# Shaping an antibody against a bacterial UPF0033 domain

The target is a bacterial UPF0033 domain-containing protein, of which this sequence may be a single domain. The binder, an antibody Fv, sits on a helix and its neighbouring loops, where exposed leucines lie beside arginines and glutamates.

Target sequence: MSELKADEEIDLTGVPCPQNAARALLRLETMETGELLRIVIDDGEPIEQVPNSVTEEGHALRRRDQLGDGRWVLFIEVA

Starting heavy and light chains: VH: QVQLVQSGAEVKKPGASVKVSCKASGYTFTDAGISWVRQAPGQGLEWMGVIVDGETRKYAQKLQGRVTMTTDTSTSTAYMELRSLRSDDTAVYYCARLLPGRLDVWGQGTTVTVSS VL: DIQMTQSPSSLSASVGDRVTITCRASEDIYGWLSWYQQKPGKAPKLLIYAADKLHTGVPSRFSGSGSGTDFTLTISSLQPEDFATYYCQQSLSGKTFGQGTKLEIK

Structure prediction before any mutation:
Amino acid sequence: MSELKADEEIDLTGVPCPQNAARALLRLETMETGELLRIVIDDGEPIEQVPNSVTEEGHALRRRDQLGDGRWVLFIEVA
Amino acid sequence: QVQLVQSGAEVKKPGASVKVSCKASGYTFTDAGISWVRQAPGQGLEWMGVIVDGETRKYAQKLQGRVTMTTDTSTSTAYMELRSLRSDDTAVYYCARLLPGRLDVWGQGTTVTVSS
Amino acid sequence: DIQMTQSPSSLSASVGDRVTITCRASEDIYGWLSWYQQKPGKAPKLLIYAADKLHTGVPSRFSGSGSGTDFTLTISSLQPEDFATYYCQQSLSGKTFGQGTKLEIK
Repeated sequence: MSELKADEEIDLTGVPCPQNAARALLRLETMETGELLRIVIDDGEPIEQVPNSVTEEGHALRRRDQLGDGRWVLFIEVA
Repeated sequence: QVQLVQSGAEVKKPGASVKVSCKASGYTFTDAGISWVRQAPGQGLEWMGVIVDGETRKYAQKLQGRVTMTTDTSTSTAYMELRSLRSDDTAVYYCARLLPGRLDVWGQGTTVTVSS
Repeated sequence: DIQMTQSPSSLSASVGDRVTITCRASEDIYGWLSWYQQKPGKAPKLLIYAADKLHTGVPSRFSGSGSGTDFTLTISSLQPEDFATYYCQQSLSGKTFGQGTKLEIK
């Protein structure tokens, strides 16, 4: 499994939908095209909704990993 | 109900600094960003920068090195400081609430006049 | 930075007219465009975001369209309160505004 190097990171553990997606999108708006954001989110509704929200806005989901504690890590490339 | 209220007008000399405040109410302050936009007399709108999460900042390239944007979450207040003022910094300075892809609520504006 | 070019720079129209204002981006901004209205002495007001989504409380005579580089704001039947300056803004990179379009009464 290759290691992606993120340009920015945001931990959204405990942040409910839709606020978690809104915060991710706001951070992406401060980044440059082609940069990579590493996002930590909870299992359940967040992993169902957040990837859809960010890709619907034109960003690319490069990778999705589940951690040992059940949380998820997303790597989002800025459009 | 969402409201952004800005500090009052400022008159400054060239070389000074100005710090404009923007107090937010009617929403959870940390759920949105704050963007700053200025408008010189008779001119269009000029984006200055944004602060999100209280810490992440992106500034317009022409203002890099002269501008600092901060927040105080305990008072729901954003600040914009512009240093090394020049006469062409004379403008109305607005704060606006940043939601993804939009500035949906604006402050009333703060007039900053830079004159010798 | 992405350059935003509005046209026309000014426009005279009568109450009841259909008005279109265009905004062109120097590179693909997909649908990341918003429109603002500003009256003299007042702060700007959001009209349209995401190219075609009407902001809450904005009259339905306002509509937006476009994607990629070419975008249009339309006022289907001009009202007296619509005389103002209109700005587009891209929100992809650098958040640049267009130069504005002043809409005046004929």

All structures and outcomes here are computed predictions, untested by experiment. Residues are numbered sequentially along each chain, without an antibody numbering scheme. Binder residues are labelled heavy or light, and each design is compared with the parent sequence, meaning the best design so far.

## Heavy V52H and heavy K58H

In CDR-H2, heavy Val52 rests on target Leu26 and Thr30, while heavy Lys58 lies against Thr30 and forms a salt bridge with target Glu32. Is changing both to histidine a predicted gain or loss for binding?

Seemingly a large loss. The design has no reliable docked position, so its contacts cannot be read. Histidine is bulkier and more polar than valine and usually lacks lysine's charge, so either substitution could be responsible.

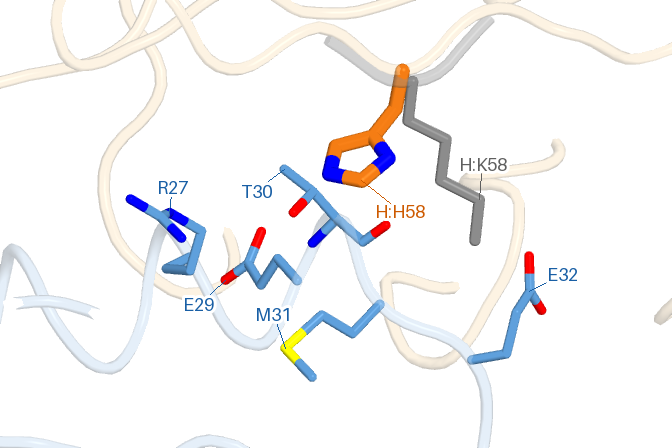
Heavy K58H, laid onto the parent's pose near target Thr30 and Glu32, with the old side chain gray, the new one orange and target residues blue. Throughout, dashed lines are the polar contacts of just the one model drawn; some don't hold up in repeat predictions, and the text doesn't count them.

## Heavy L98D

Heavy Leu98, in CDR-H3, packs against target Leu26. Is aspartate here expected to damage the interface?

Yes, binding likely suffers badly, and no dependable pose emerges. The probable cause is a carboxylate placed against a hydrophobic side chain and near the acidic target Glu29.

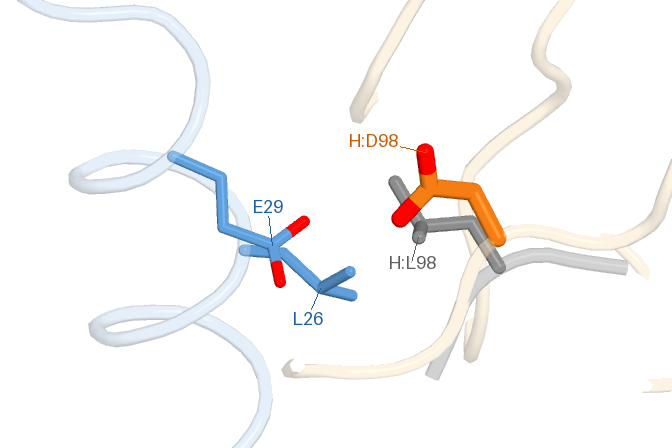
Heavy L98D beside target Leu26 and Glu29.

## Heavy G33E and heavy G101E

Heavy Gly33, in CDR-H1, only grazes target Leu26. Heavy Gly101, in CDR-H3, hydrogen bonds through its backbone to target Glu29. What does glutamate at both positions do to predicted affinity?

It lowers it sharply, leaving the placement of the antibody uncertain. Both substitutions add bulk and negative charge where there was no side chain, which may crowd the interface or repel the target's glutamates.

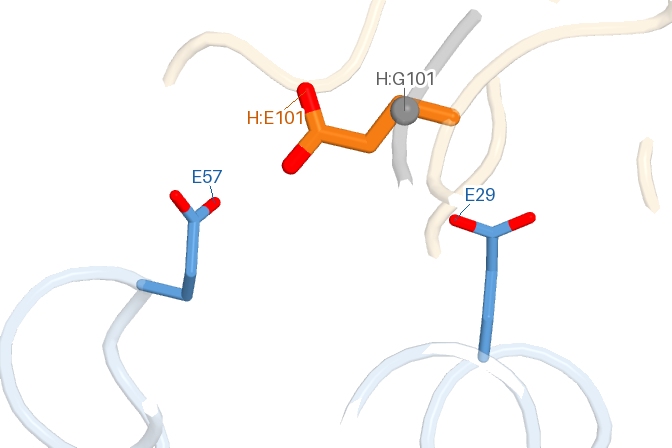
Heavy G101E with target Glu29 and Glu57.

## Heavy T56A

Heavy Thr56, in CDR-H2, hydrogen bonds to target Arg27 and packs against both it and Thr30. Which is predicted to bind more tightly, the alanine design or the parent sequence?

Neither; they look equivalent, and the parent stays. Heavy Ala56 keeps only the contact with Thr30, suggesting that threonine's hold on Arg27 is worth little.

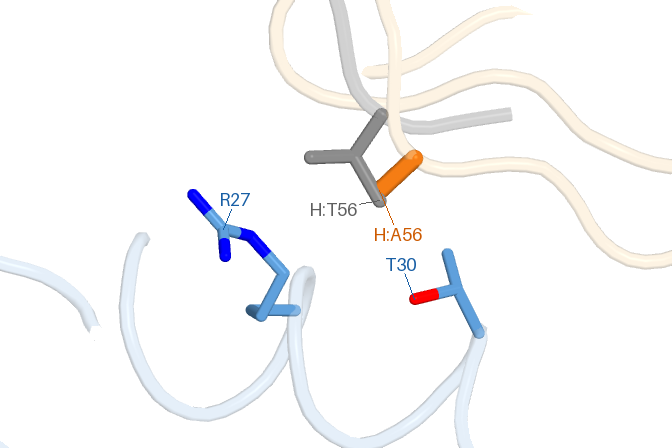
Heavy T56A next to target Arg27 and Thr30.

## Heavy A32V and light K95E

Heavy Ala32, in CDR-H1, brushes target Leu26. Light Lys95, in CDR-L3, packs on target Glu29, forms a salt bridge with it and hydrogen bonds to its backbone. Are valine and glutamate, respectively, a gain or a loss for modelled binding?

Seemingly a wash, so neither is kept. Heavy Val32 still hardly reaches Leu26, and light Glu95 packs on Glu29 despite their like charges. Heavy Gly101 loses its bond to Glu29, while light Gly94 gains a backbone-to-backbone bond with that residue, which may compensate.

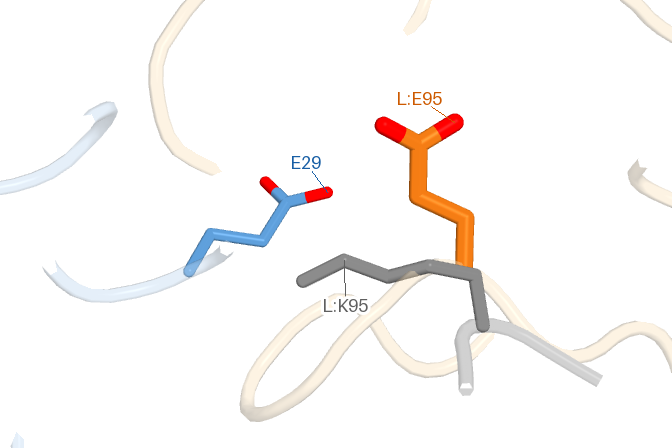
Light K95E facing target Glu29.

## Heavy T56V

Valine has the shape of heavy Thr56 but lacks the hydroxyl available to bond with target Arg27. Does this substitution harm the predicted interface?

No, binding likely holds, and the parent is retained. Heavy Val56 packs on target Arg27 and Thr30 without the hydrogen bond, which again appears dispensable.

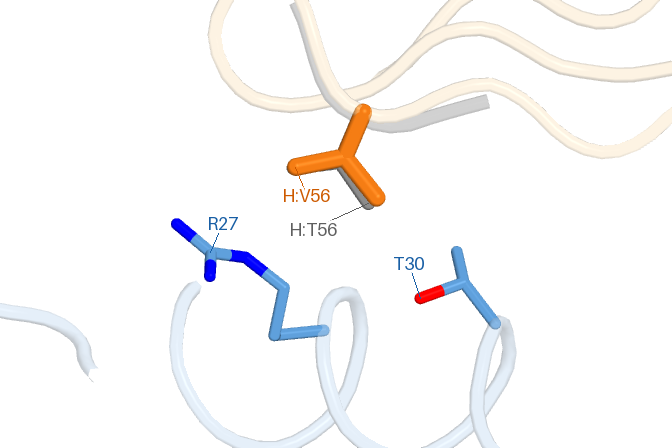
Heavy T56V against target Arg27 and Thr30.

## Heavy T56I and heavy L98V

Heavy Thr56, on target Arg27 and Thr30, becomes isoleucine, and heavy Leu98, on target Leu26, becomes valine. What happens to computed affinity?

It falls. Heavy Ile56 packs on the same residues without a hydrogen bond, and heavy Val98 still meets Leu26. Since heavy position 56 tolerates alanine and valine, a poorer fit from the shorter Val98 is plausible, though the pair does not prove it.

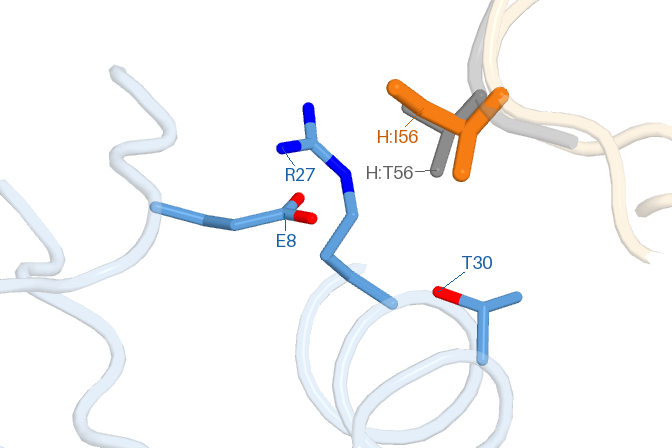
Heavy T56I with target Glu8, Arg27 and Thr30.

## Heavy G101E and light W32L

Heavy Gly101 bonds to target Glu29. Light Trp32, in CDR-L1, covers target Glu29, Glu57 and His59 and hydrogen bonds to the Glu57 backbone. With glutamate and leucine in their places, is this design or the parent sequence expected to bind more tightly?

The parent is. Heavy Glu101 keeps the backbone bond but brings its charge close to Glu57, which light Leu32 scarcely touches. Repulsion, lost packing or both could account for the decline.

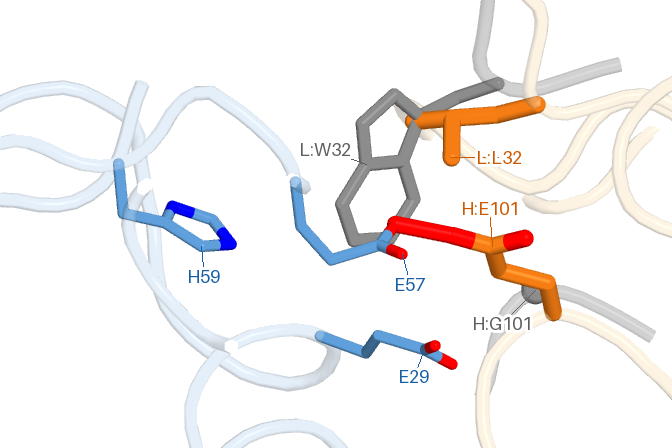
Light W32L and heavy G101E around target Glu29, Glu57 and His59.

## Heavy T30E and heavy K58E

Heavy Thr30, in CDR-H1, skims target Arg23, while heavy Lys58 contacts target Thr30 and pairs with Glu32. Is glutamate at both positions a predicted gain or loss?

Seemingly a loss. Heavy Glu30 remains marginal, and heavy Glu58 makes only glancing contact with target Glu29 and Thr30. Heavy Asp31 gains a salt bridge to Arg23, but light Lys95 loses its bridge to Glu29. Reversing a charge beside the target's glutamates is the likelier culprit.

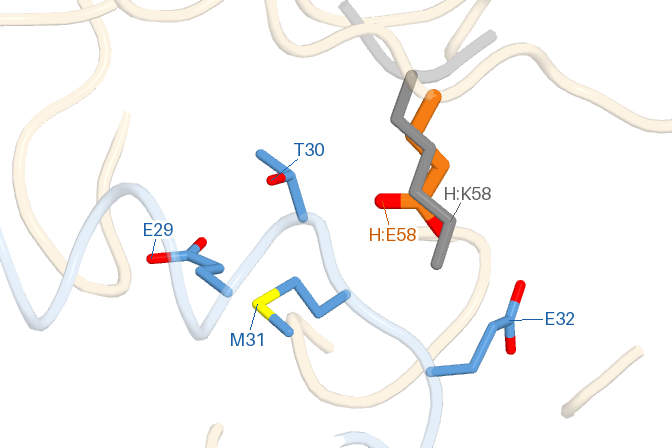
Heavy K58E near target Glu29, Thr30, Met31 and Glu32.

## Heavy D31S and heavy L99T

Heavy Asp31, in CDR-H1, lightly touches target Gln19 and Leu26, and heavy Leu99, in CDR-H3, grazes Leu26 and Glu29. Are serine and threonine, respectively, expected to damage the interface?

No, binding likely holds, and the parent is unchanged. Heavy Ser31 brushes Leu26, and heavy Thr99 brushes Leu26 and Glu29. These side chains probably contribute little either way.

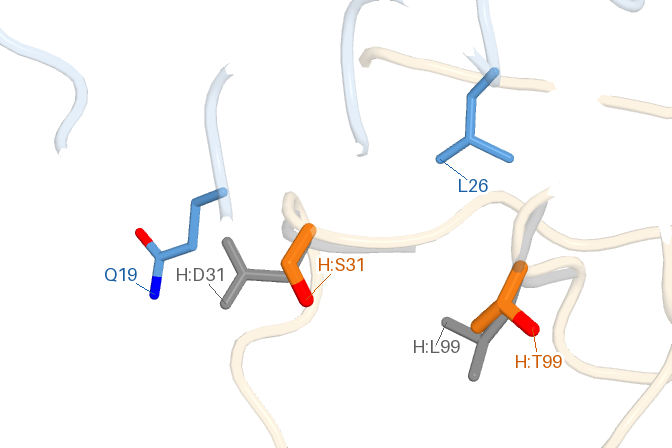
Heavy D31S and heavy L99T with target Gln19 and Leu26.

## Heavy T56Y

Heavy Thr56, which bonds to target Arg27 and packs on it and Thr30, becomes tyrosine. What does this do to predicted affinity?

It raises it, and this design becomes the parent sequence. Heavy Tyr56 makes the same kinds of contact as threonine, while heavy Asp53 loses its salt bridge to Arg27, so the contacts alone do not explain the gain. The broad ring may cover the arginine more fully than small side chains can.

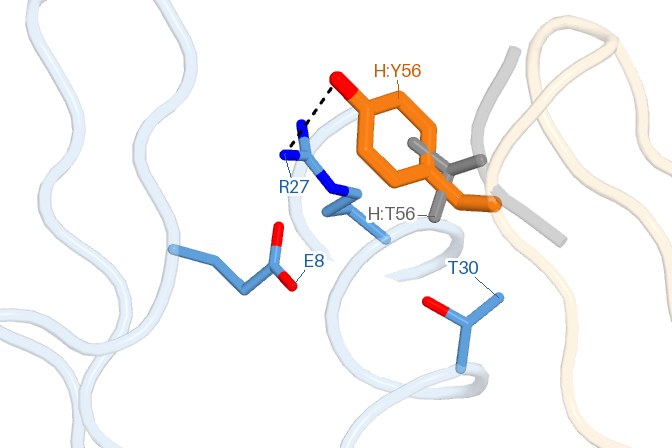
Heavy T56Y among target Glu8, Arg27 and Thr30.

## Heavy A32D and light W32L

Heavy Ala32 barely reaches target Leu26. In the current parent, light Trp32 packs on target Glu56 and Glu57 and hydrogen bonds to their backbones. With aspartate and leucine in their places, does the new design or its parent bind more tightly in the prediction?

The new design does, and both substitutions are carried forward. Heavy Asp32 stays peripheral, and light Leu32 keeps only packing on Glu57, leaving the gain unexplained. Tryptophan seems replaceable here, which casts more suspicion on heavy G101E in the earlier pairing with light W32L.

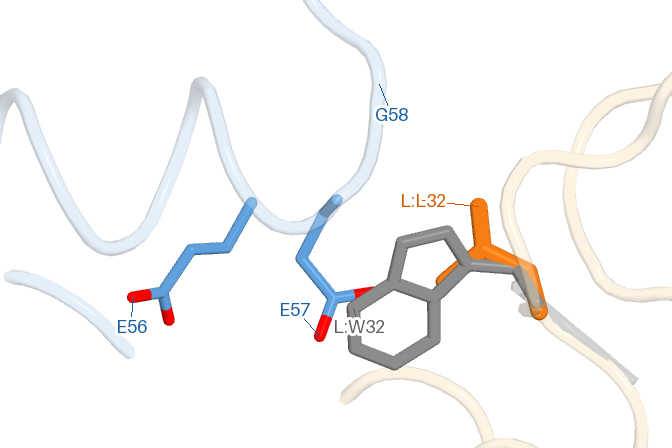
Light W32L beside target Glu56, Glu57 and Gly58.

## Light L32N and light S91G

Light Leu32 packs on target Glu57, while light Ser91, in CDR-L3, has no consistent target contact. Are asparagine and glycine, respectively, a gain or a loss for computed binding?

Seemingly a gain, and both join the parent sequence. Light Asn32 keeps the packing and hydrogen bonds to the Glu57 backbone, and light Lys95 recovers its bond to the target Glu29 backbone. A neutral amide plausibly suits this acidic surface. Light Gly91 makes no steady contact but may help by letting the loops settle.

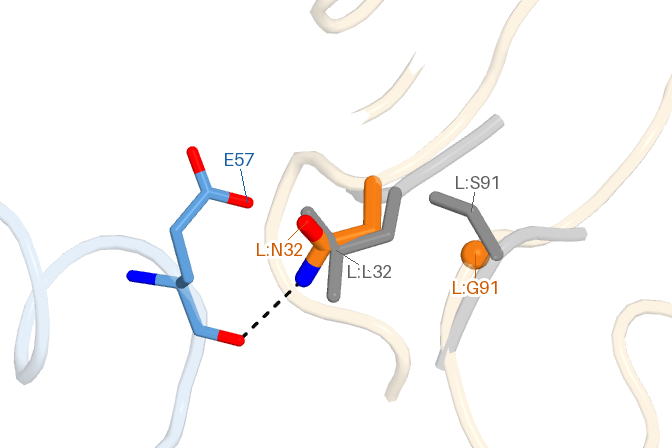
Light L32N and light S91G near target Glu57.

## Heavy G101V and light L92Y

Heavy Gly101 bonds to target Glu29, and light Leu92, in CDR-L3, rests on the terminal target Ala79. Do valine and tyrosine, respectively, damage the modelled interface?

Yes, binding likely suffers. Heavy Val101 loses the bond and only grazes Glu29 and Glu57, while light Tyr92 spreads over target Glu57, Gly58 and Ala79. Heavy Leu98 no longer packs on Glu29, nor light Asn32 on Glu57, and light Lys95 trades its bond to the Glu29 backbone for a salt bridge. Added bulk at either position may displace these neighbours.

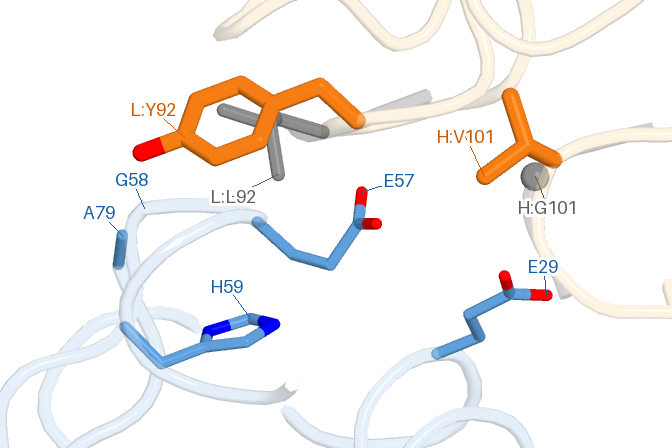
Light L92Y and heavy G101V with target Glu29, Glu57, Gly58 and Ala79.

## Heavy K58T and light K95R

Heavy Lys58 now packs on target Thr30 and bonds to the Met31 backbone. Light Lys95 packs on target Glu29 and bonds to its backbone. What do threonine and arginine, respectively, do to expected affinity?

They lower it. Heavy Thr58 stays on Thr30 and bonds to target Glu32 instead, and light Arg95 reproduces lysine's contacts. However, light Asn32 loses its packing on target Glu57, as does light Leu92 on Ala79. The light chain may have shifted, with either substitution a possible cause.

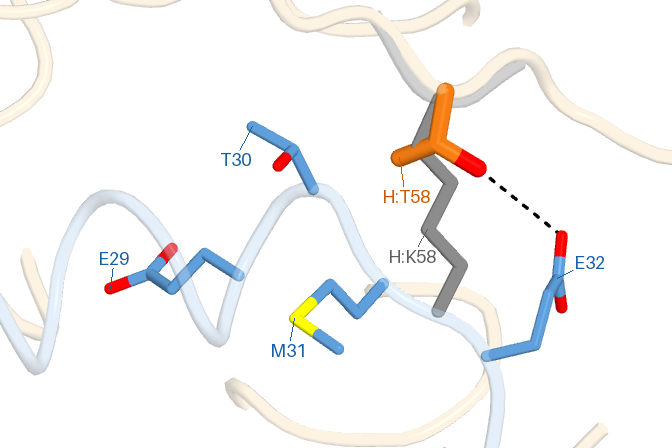
Heavy K58T alongside target Thr30, Met31 and Glu32.

## Light L92Y

Light Leu92, on target Ala79, becomes tyrosine with no other substitution. Which is predicted to bind more tightly, this design or the parent sequence?

The parent is. Light Tyr92 reaches target Gly58 as well as Ala79, but light Asn32 again loses its packing on Glu57, and light Lys95 again swaps its backbone bond for a salt bridge to Glu29. The ring appears sufficient to unsettle its neighbours, so the cost of heavy G101V itself remains unknown.

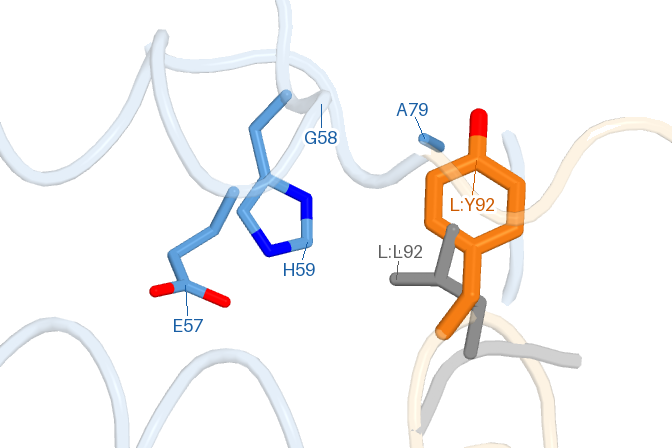
Light L92Y near target Glu57, Gly58, His59 and Ala79.

## The best design

The best design carries heavy A32D and T56Y with light W32N and S91G. It is predicted to bind far better than the starting design, and its interface is modelled with confidence.

Final heavy and light chains: VH: QVQLVQSGAEVKKPGASVKVSCKASGYTFTDDGISWVRQAPGQGLEWMGVIVDGEYRKYAQKLQGRVTMTTDTSTSTAYMELRSLRSDDTAVYYCARLLPGRLDVWGQGTTVTVSS VL: DIQMTQSPSSLSASVGDRVTITCRASEDIYGNLSWYQQKPGKAPKLLIYAADKLHTGVPSRFSGSGSGTDFTLTISSLQPEDFATYYCQQGLSGKTFGQGTKLEIK

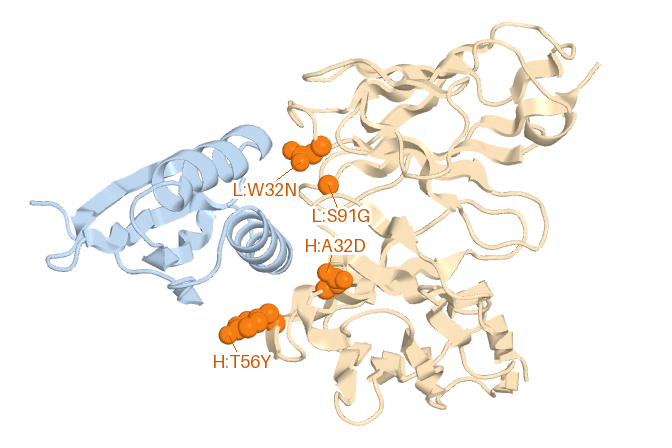
The final complex, with the target pale blue, the binder pale orange and side chains that differ from the start as orange spheres.

## What this target wants from a binder

The predictions favor a hydrophobic centre, with heavy Val52, Leu98 and Pro100 gathered around target Leu26 and the proline also covering Ala22 and Leu25. Aspartate at heavy position 98 is strongly disfavored. Over target Arg27 and Thr30, heavy position 56 tolerates small side chains but does best with tyrosine.

Along the acidic edge, the predictions favor hydrogen bonds that involve backbone atoms. Light Asn32, light Lys95 and heavy Lys58 reach the backbones of target Glu57, Glu29 and Met31, respectively, and heavy Gly101 offers its own backbone to Glu29. Every design replacing heavy Lys58 or Gly101 fares worse, although always with a second substitution present, so keeping them and avoiding glutamate there is the cautious choice. Light position 92 prefers leucine to tyrosine against target Ala79. An extra salt bridge or a wider contact is not a predicted benefit in itself when the neighbouring residues lose their fit.